# Stepwise mutation of an antibody Fv against an Aquificaceae nucleoid-associated protein

Target sequence: MNIYDFMKQLKNFQETVEELKKELRAEKDILEKDGVEVVFNGLGEILNIEFKGEEKDCEKLKPVLIELINQAQDMARDKMKEAFSKRFGGLFGGLGLGF

Starting Fv sequence: VH: QVQLVQSGAEVKKPGSSVKVSCKASGGSISSSPISWVRQAPGQGLEWMGWILSKLDELNYAQKFQGRVIITADESSNTAYMELNSLKSEDTAVYYCAKEVRPLTEDGGRGSIWVPSIWGQGTMVTVSS VL: DIVLTQTPLSLPVSLGDQASISCRSSQSLLDSSGNNYLHWYLQKPGQSPKLLIYKASNRASGVPDRFSGSGSGTDFTLKISRVEAEDLGVYFCSQSYTKGPYTFGAGTKLELK

The starting Fv meets a polar surface of the target built from strands and neighbouring helices. Heavy-chain L52, K54, L55 and W113 gather around target I30. Heavy-chain K54 also forms salt bridges with target E37 and E50, and heavy-chain R101 forms one with target D29. Residues are numbered sequentially along each chain, not by an antibody scheme.

All structures and effects reported here come from computational prediction, not measurement. Each step is compared with the parent, the best design up to that point.

## 1. Heavy-chain S31K+R101S+G107Y

The heavy-chain mutations S31K+R101S+G107Y are predicted to bind far worse than the parent. In the parent, S31 in CDR-H1 lies against target E32 and E37, while G107 in CDR-H3 grazes target Q71. R101, also in CDR-H3, pairs with target D29, hydrogen-bonds to the target I30 backbone and touches target M75. Serine is probably too short to replace these contacts, but the variant cannot be placed reliably and no single mutation can be blamed.

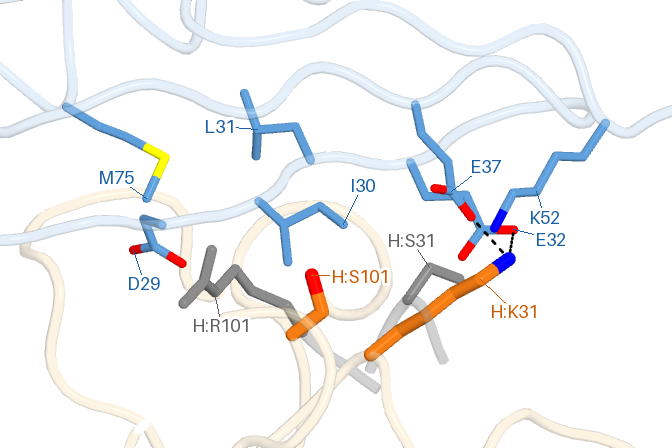
Heavy-chain S31K and R101S near target D29, I30, E32, E37 and M75, with old side chains in gray, new ones in orange and target residues in blue. Each close-up shows one of several predicted models, with close polar atoms joined by dashes; a bond that most other predictions lack is treated as absent in the text.

## 2. Heavy-chain R109G

Heavy-chain R109G ranks about level with the parent and is not kept. This CDR-H3 position gives up its contact with target L31, while heavy-chain L103 settles against target K33, E67 and L68. The new packing may offset the loss.

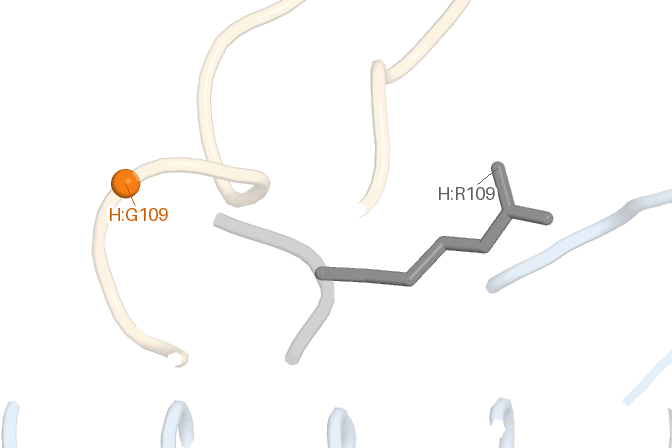
Heavy-chain R109G, with the old binder laid onto the new pose and no target residue close enough to draw.

## 3. Heavy-chain S31Y+K54H+L55I

With heavy-chain S31Y+K54H+L55I, the design scores far below the parent. The model gives no dependable pose. In CDR-H2, the largely neutral histidine is unlikely to sustain the salt bridges of K54 to target E37 and E50, and isoleucine reshapes the side chain that covers target K28, D29, I30 and V39. Either change, or the added bulk at heavy-chain 31, could be responsible.

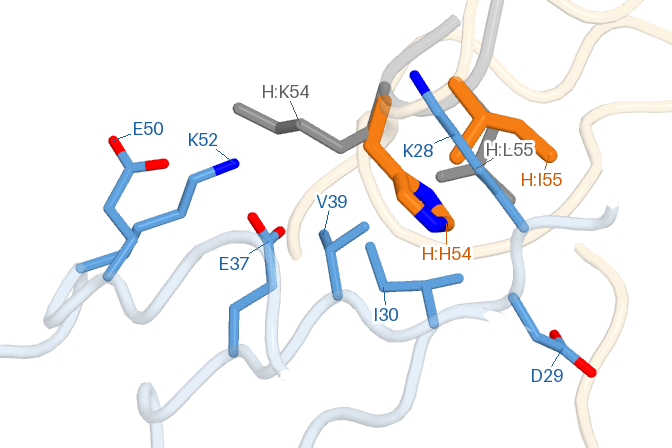
Heavy-chain K54H and L55I, laid onto the parent's pose, near target K28, I30, E37, V39 and E50.

## 4. Heavy-chain L52F

Heavy-chain L52F is predicted to weaken binding. Like leucine, the CDR-H2 phenylalanine rests against target I30. However, the salt bridges from heavy-chain K54 to target E50 and from heavy-chain E74 to target K52 disappear. Light-chain S32 gains contacts with target K81 and E82, but light-chain D31 also approaches the like-charged E82. The larger ring may tilt the Fv away from its strand contacts.

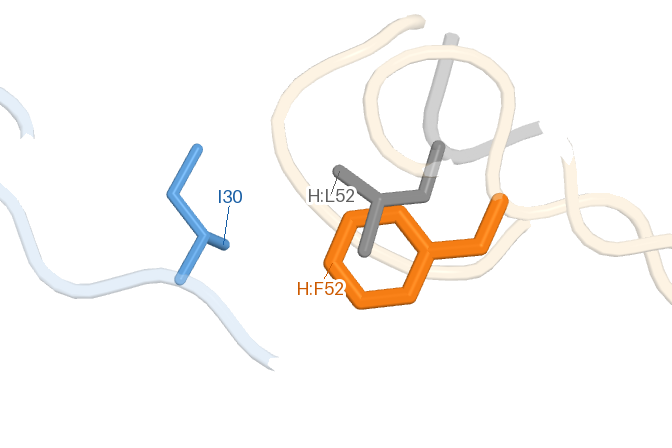
Heavy-chain L52F beside target I30.

## 5. Heavy-chain L55S

Heavy-chain L55S ranks far worse than the parent. Its position on the target becomes uncertain. Leucine spans target K28, D29, I30 and V39, and a small polar serine can cover little of that patch. Because the mutation is made alone, it suggests that the interface depends on nonpolar bulk here.

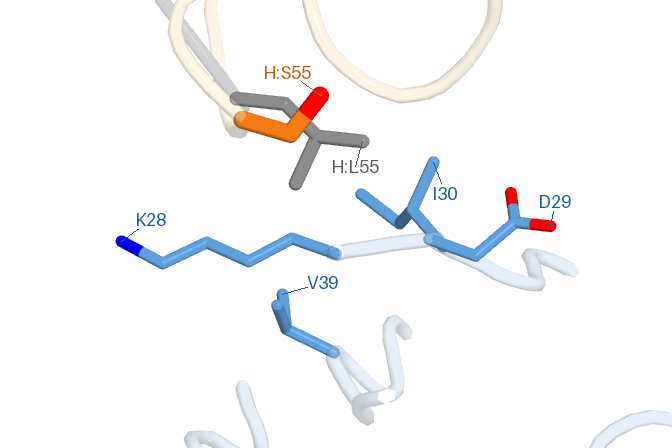
Heavy-chain L55S near target K28, D29, I30 and V39.

## 6. Heavy-chain S31N+R101H+L103R

The heavy-chain combination S31N+R101H+L103R is predicted to bind better and becomes the parent. The pose shifts. N31 keeps the contacts of serine and adds a hydrogen bond to target E37. H101 replaces the salt bridge to target D29 with a hydrogen bond and lies against target L31 and M75.

In CDR-H3, R103 reaches target E67 for a salt bridge where leucine had no stable contact, although it also nears the positive target K33. Heavy-chain W113 gains a hydrogen bond to target D29. These polar partners plausibly suit the acidic surface, but their separate contributions are unresolved.

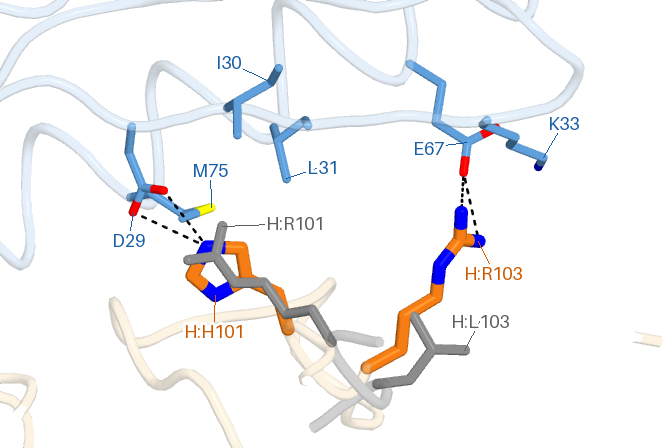
Heavy-chain R101H and L103R near target D29, L31, K33, E67 and M75.

## 7. Heavy-chain S111A

Predicted binding is essentially unchanged by heavy-chain S111A, so the parent stays. Alanine touches target K79 as serine does, suggesting that this CDR-H3 hydroxyl adds little in the current pose. The salt bridge from heavy-chain R103 to target E67 lapses without evident cost.

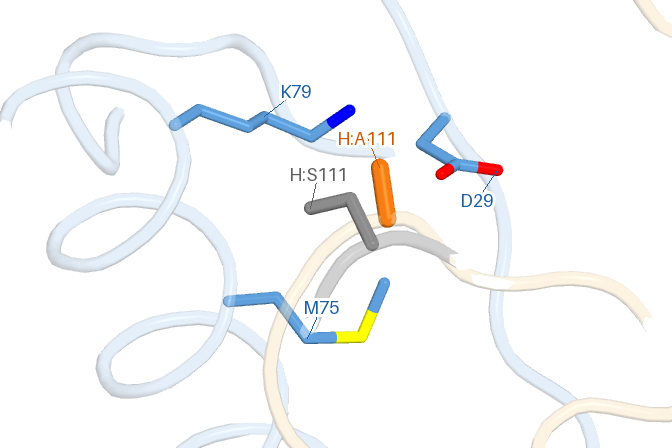
Heavy-chain S111A near target D29, M75 and K79.

## 8. Light-chain S32G+Y97E

Light-chain S32G+Y97E scores below the parent. In CDR-L1, glycine retains a backbone hydrogen bond to target E82 but loses the serine's other bond to it and the packing against target K81 and G93. In CDR-L3, glutamate loses the tyrosine's hydrogen bond to target E82, whose charge may repel it. Both mutations reduce contact with the same helix, and either may matter.

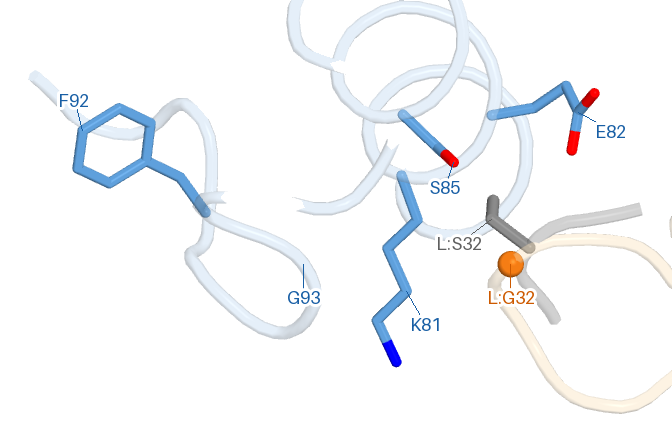
Light-chain S32G near target K81, E82, S85 and G93.

## 9. Heavy-chain N31G

Heavy-chain N31G is predicted to bind worse. Glycine only brushes target I30, E32 and E37, and the hydrogen bond to E37 is gone. Heavy-chain H101 and W113 also lose their hydrogen bonds to target D29, despite a new salt bridge from heavy-chain K98 to target E32. The asparagine therefore appears to help seat the neighbouring loop as well as making its own contact.

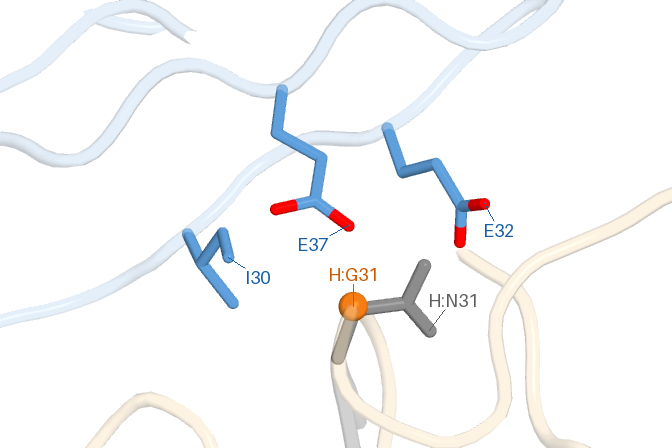
Heavy-chain N31G near target I30, E32 and E37.

## 10. Heavy-chain G107A + light-chain S33R

Heavy-chain G107A + light-chain S33R ranks worse than the parent. Neither residue at heavy-chain 107 holds a lasting contact. Light-chain R33, in CDR-L1, turns a hydrogen bond with target D78 into a salt bridge, and light-chain K99 pairs with target D29. Meanwhile heavy-chain H101 and W113 again lose their hydrogen bonds to target D29, which may outweigh the added charge pairs.

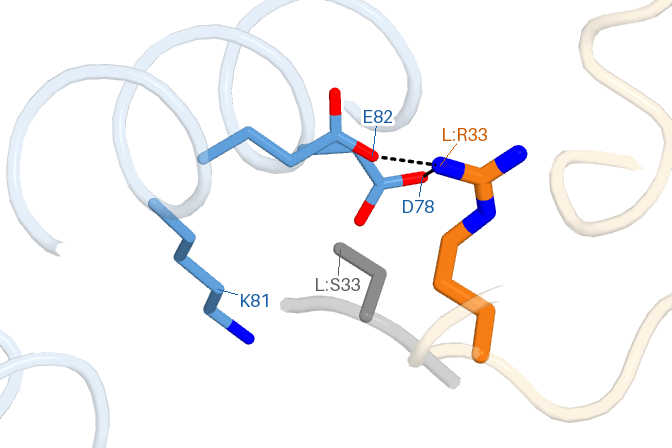
Light-chain S33R near target D78, K81 and E82.

## 11. Heavy-chain G108R + light-chain D31P+T98I

Heavy-chain G108R + light-chain D31P+T98I scores about the same as the parent and is set aside. The CDR-H3 arginine forms a new salt bridge with target D74. Light-chain P31 removes a negative charge near target E82, and light-chain I98 drops a marginal contact with target K86. The electrostatic gains may be cancelled by losses elsewhere, including the hydrogen bond from light-chain S33 to target D78.

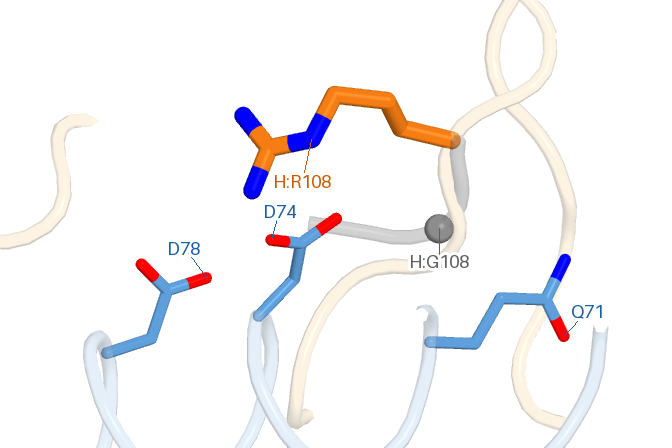
Heavy-chain G108R near target Q71, D74 and D78.

## 12. Heavy-chain L55F+G108Y

Heavy-chain L55F+G108Y is predicted to strengthen binding greatly, and the pair is carried forward. F55 covers target K28, D29, I30 and V39 as leucine did, with a broader, flatter surface. Y108 lies against target L31, Q71 and M75, where glycine had no persistent contact, and makes a backbone hydrogen bond to Q71. Heavy-chain H101 gains a hydrogen bond to the target I30 backbone. Burial of nonpolar surface is a likely explanation, although neither ring is tested alone.

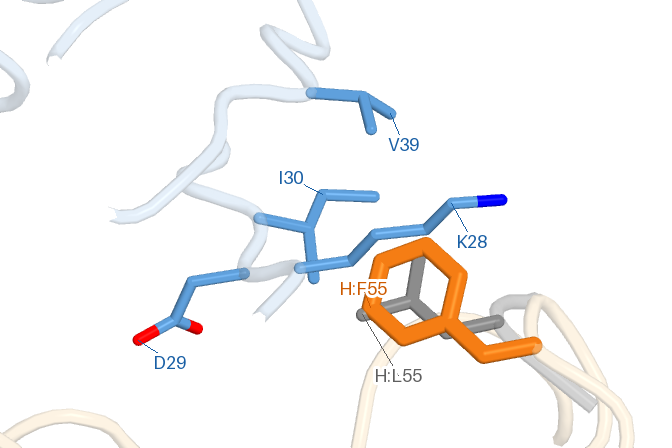
Heavy-chain L55F against target K28, D29, I30 and V39.

## 13. Heavy-chain H101R+Y108G

Reverting two heavy-chain positions with H101R+Y108G gives a design that ranks far worse. R101 restores the salt bridge to target D29 but lacks the histidine's contact with target L31, and G108 gives up all the tyrosine's contacts. Further along CDR-H3, heavy-chain R109 and G110 lose their bonds to target D78, and heavy-chain S111 loses its hydrogen bond to target K79. H101, Y108 or both seem to hold the loop against the helix, and heavy-chain F55 does not compensate for their removal.

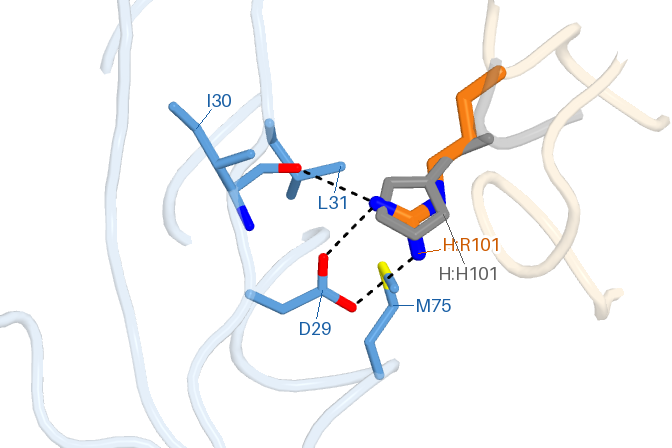
Heavy-chain H101R near target D29, I30, L31 and M75.

## 14. Heavy-chain N31Y+G107N

Heavy-chain N31Y+G107N scores far below the parent. No trustworthy binding geometry emerges. Tyrosine replaces the amide that hydrogen-bonds to target E37, and asparagine replaces a glycine at the edge of target Q71. Crowding at heavy-chain 31 or reduced loop flexibility at heavy-chain 107 would each fit the earlier steps, but the two cannot be distinguished.

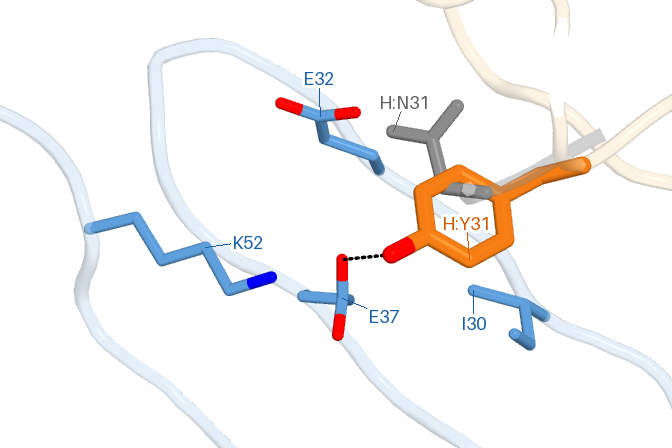
Heavy-chain N31Y near target I30, E32, E37 and K52.

## 15. Heavy-chain S111E + light-chain S32N+S33A

Heavy-chain S111E + light-chain S32N+S33A is predicted to bind far worse. Heavy-chain E111 exchanges a hydrogen bond with target K79 for a salt bridge, but sits near the acidic target E27. Light-chain N32 still bonds to target E82 and reaches target S85 in place of K81, while light-chain A33 loses the hydrogen bond to target D78. Heavy-chain H101 and Y108 also lose hydrogen bonds to target I30 and Q71, respectively, so the cost may be spread across the interface.

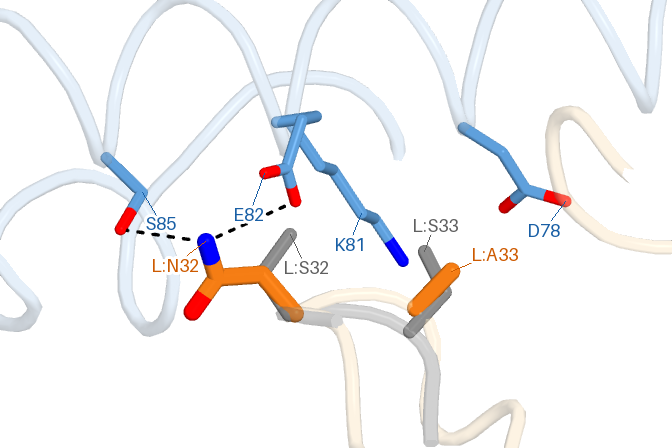
Light-chain S32N and S33A near target D78, K81, E82 and S85.

## 16. Light-chain S32Y

Light-chain S32Y ranks better than the parent and is kept. The serine's side-chain hydrogen bond to target E82 is lost, but tyrosine makes backbone hydrogen bonds with target K81 and E82 and lies along target E82, S85 and K86. The gain probably reflects the ring covering more of the helix than serine can.

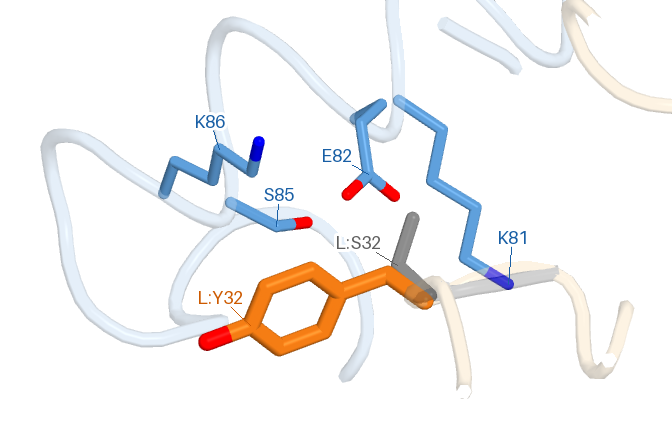
Light-chain S32Y against target K81, E82, S85 and K86.

## Final design

The best design comes from step 16 and carries heavy-chain S31N+L55F+R101H+L103R+G108Y and light-chain S32Y. It is predicted to bind far better than the starting Fv, with a confidently modelled interface.

Final Fv sequence: VH: QVQLVQSGAEVKKPGSSVKVSCKASGGSISNSPISWVRQAPGQGLEWMGWILSKFDELNYAQKFQGRVIITADESSNTAYMELNSLKSEDTAVYYCAKEVHPRTEDGYRGSIWVPSIWGQGTMVTVSS VL: DIVLTQTPLSLPVSLGDQASISCRSSQSLLDYSGNNYLHWYLQKPGQSPKLLIYKASNRASGVPDRFSGSGSGTDFTLKISRVEAEDLGVYFCSQSYTKGPYTFGAGTKLELK

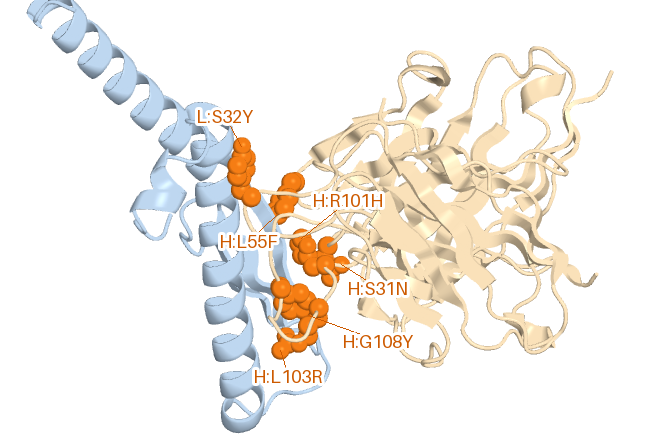
The final complex, with the target in pale blue, the binder in pale orange and the side chains that differ from the start as orange spheres.

## What the target favors

The predictions favor aromatic side chains on three patches: heavy-chain F55 over target I30 and V39, heavy-chain Y108 against target L31, Q71 and M75, and light-chain Y32 along target E82, S85 and K86. Only the last is isolated as a gain.

Around these, they favor compact hydrogen-bonding residues: heavy-chain N31 for target E37, heavy-chain H101 for target D29 and the I30 backbone, and light-chain S33 for target D78. Heavy-chain K54, R103 and R109 supply positive charge for target E37 and E50, E67, and D78, respectively, although an extra salt bridge does not reliably improve predicted binding.

The clearest changes to avoid are serine at heavy-chain 55, glycine at heavy-chain 31 and phenylalanine at heavy-chain 52. Large residues at heavy-chain 31, replacements of heavy-chain G107, and new acidic residues near target E27 or E82 also accompany poorer predictions, though only in combination with other mutations.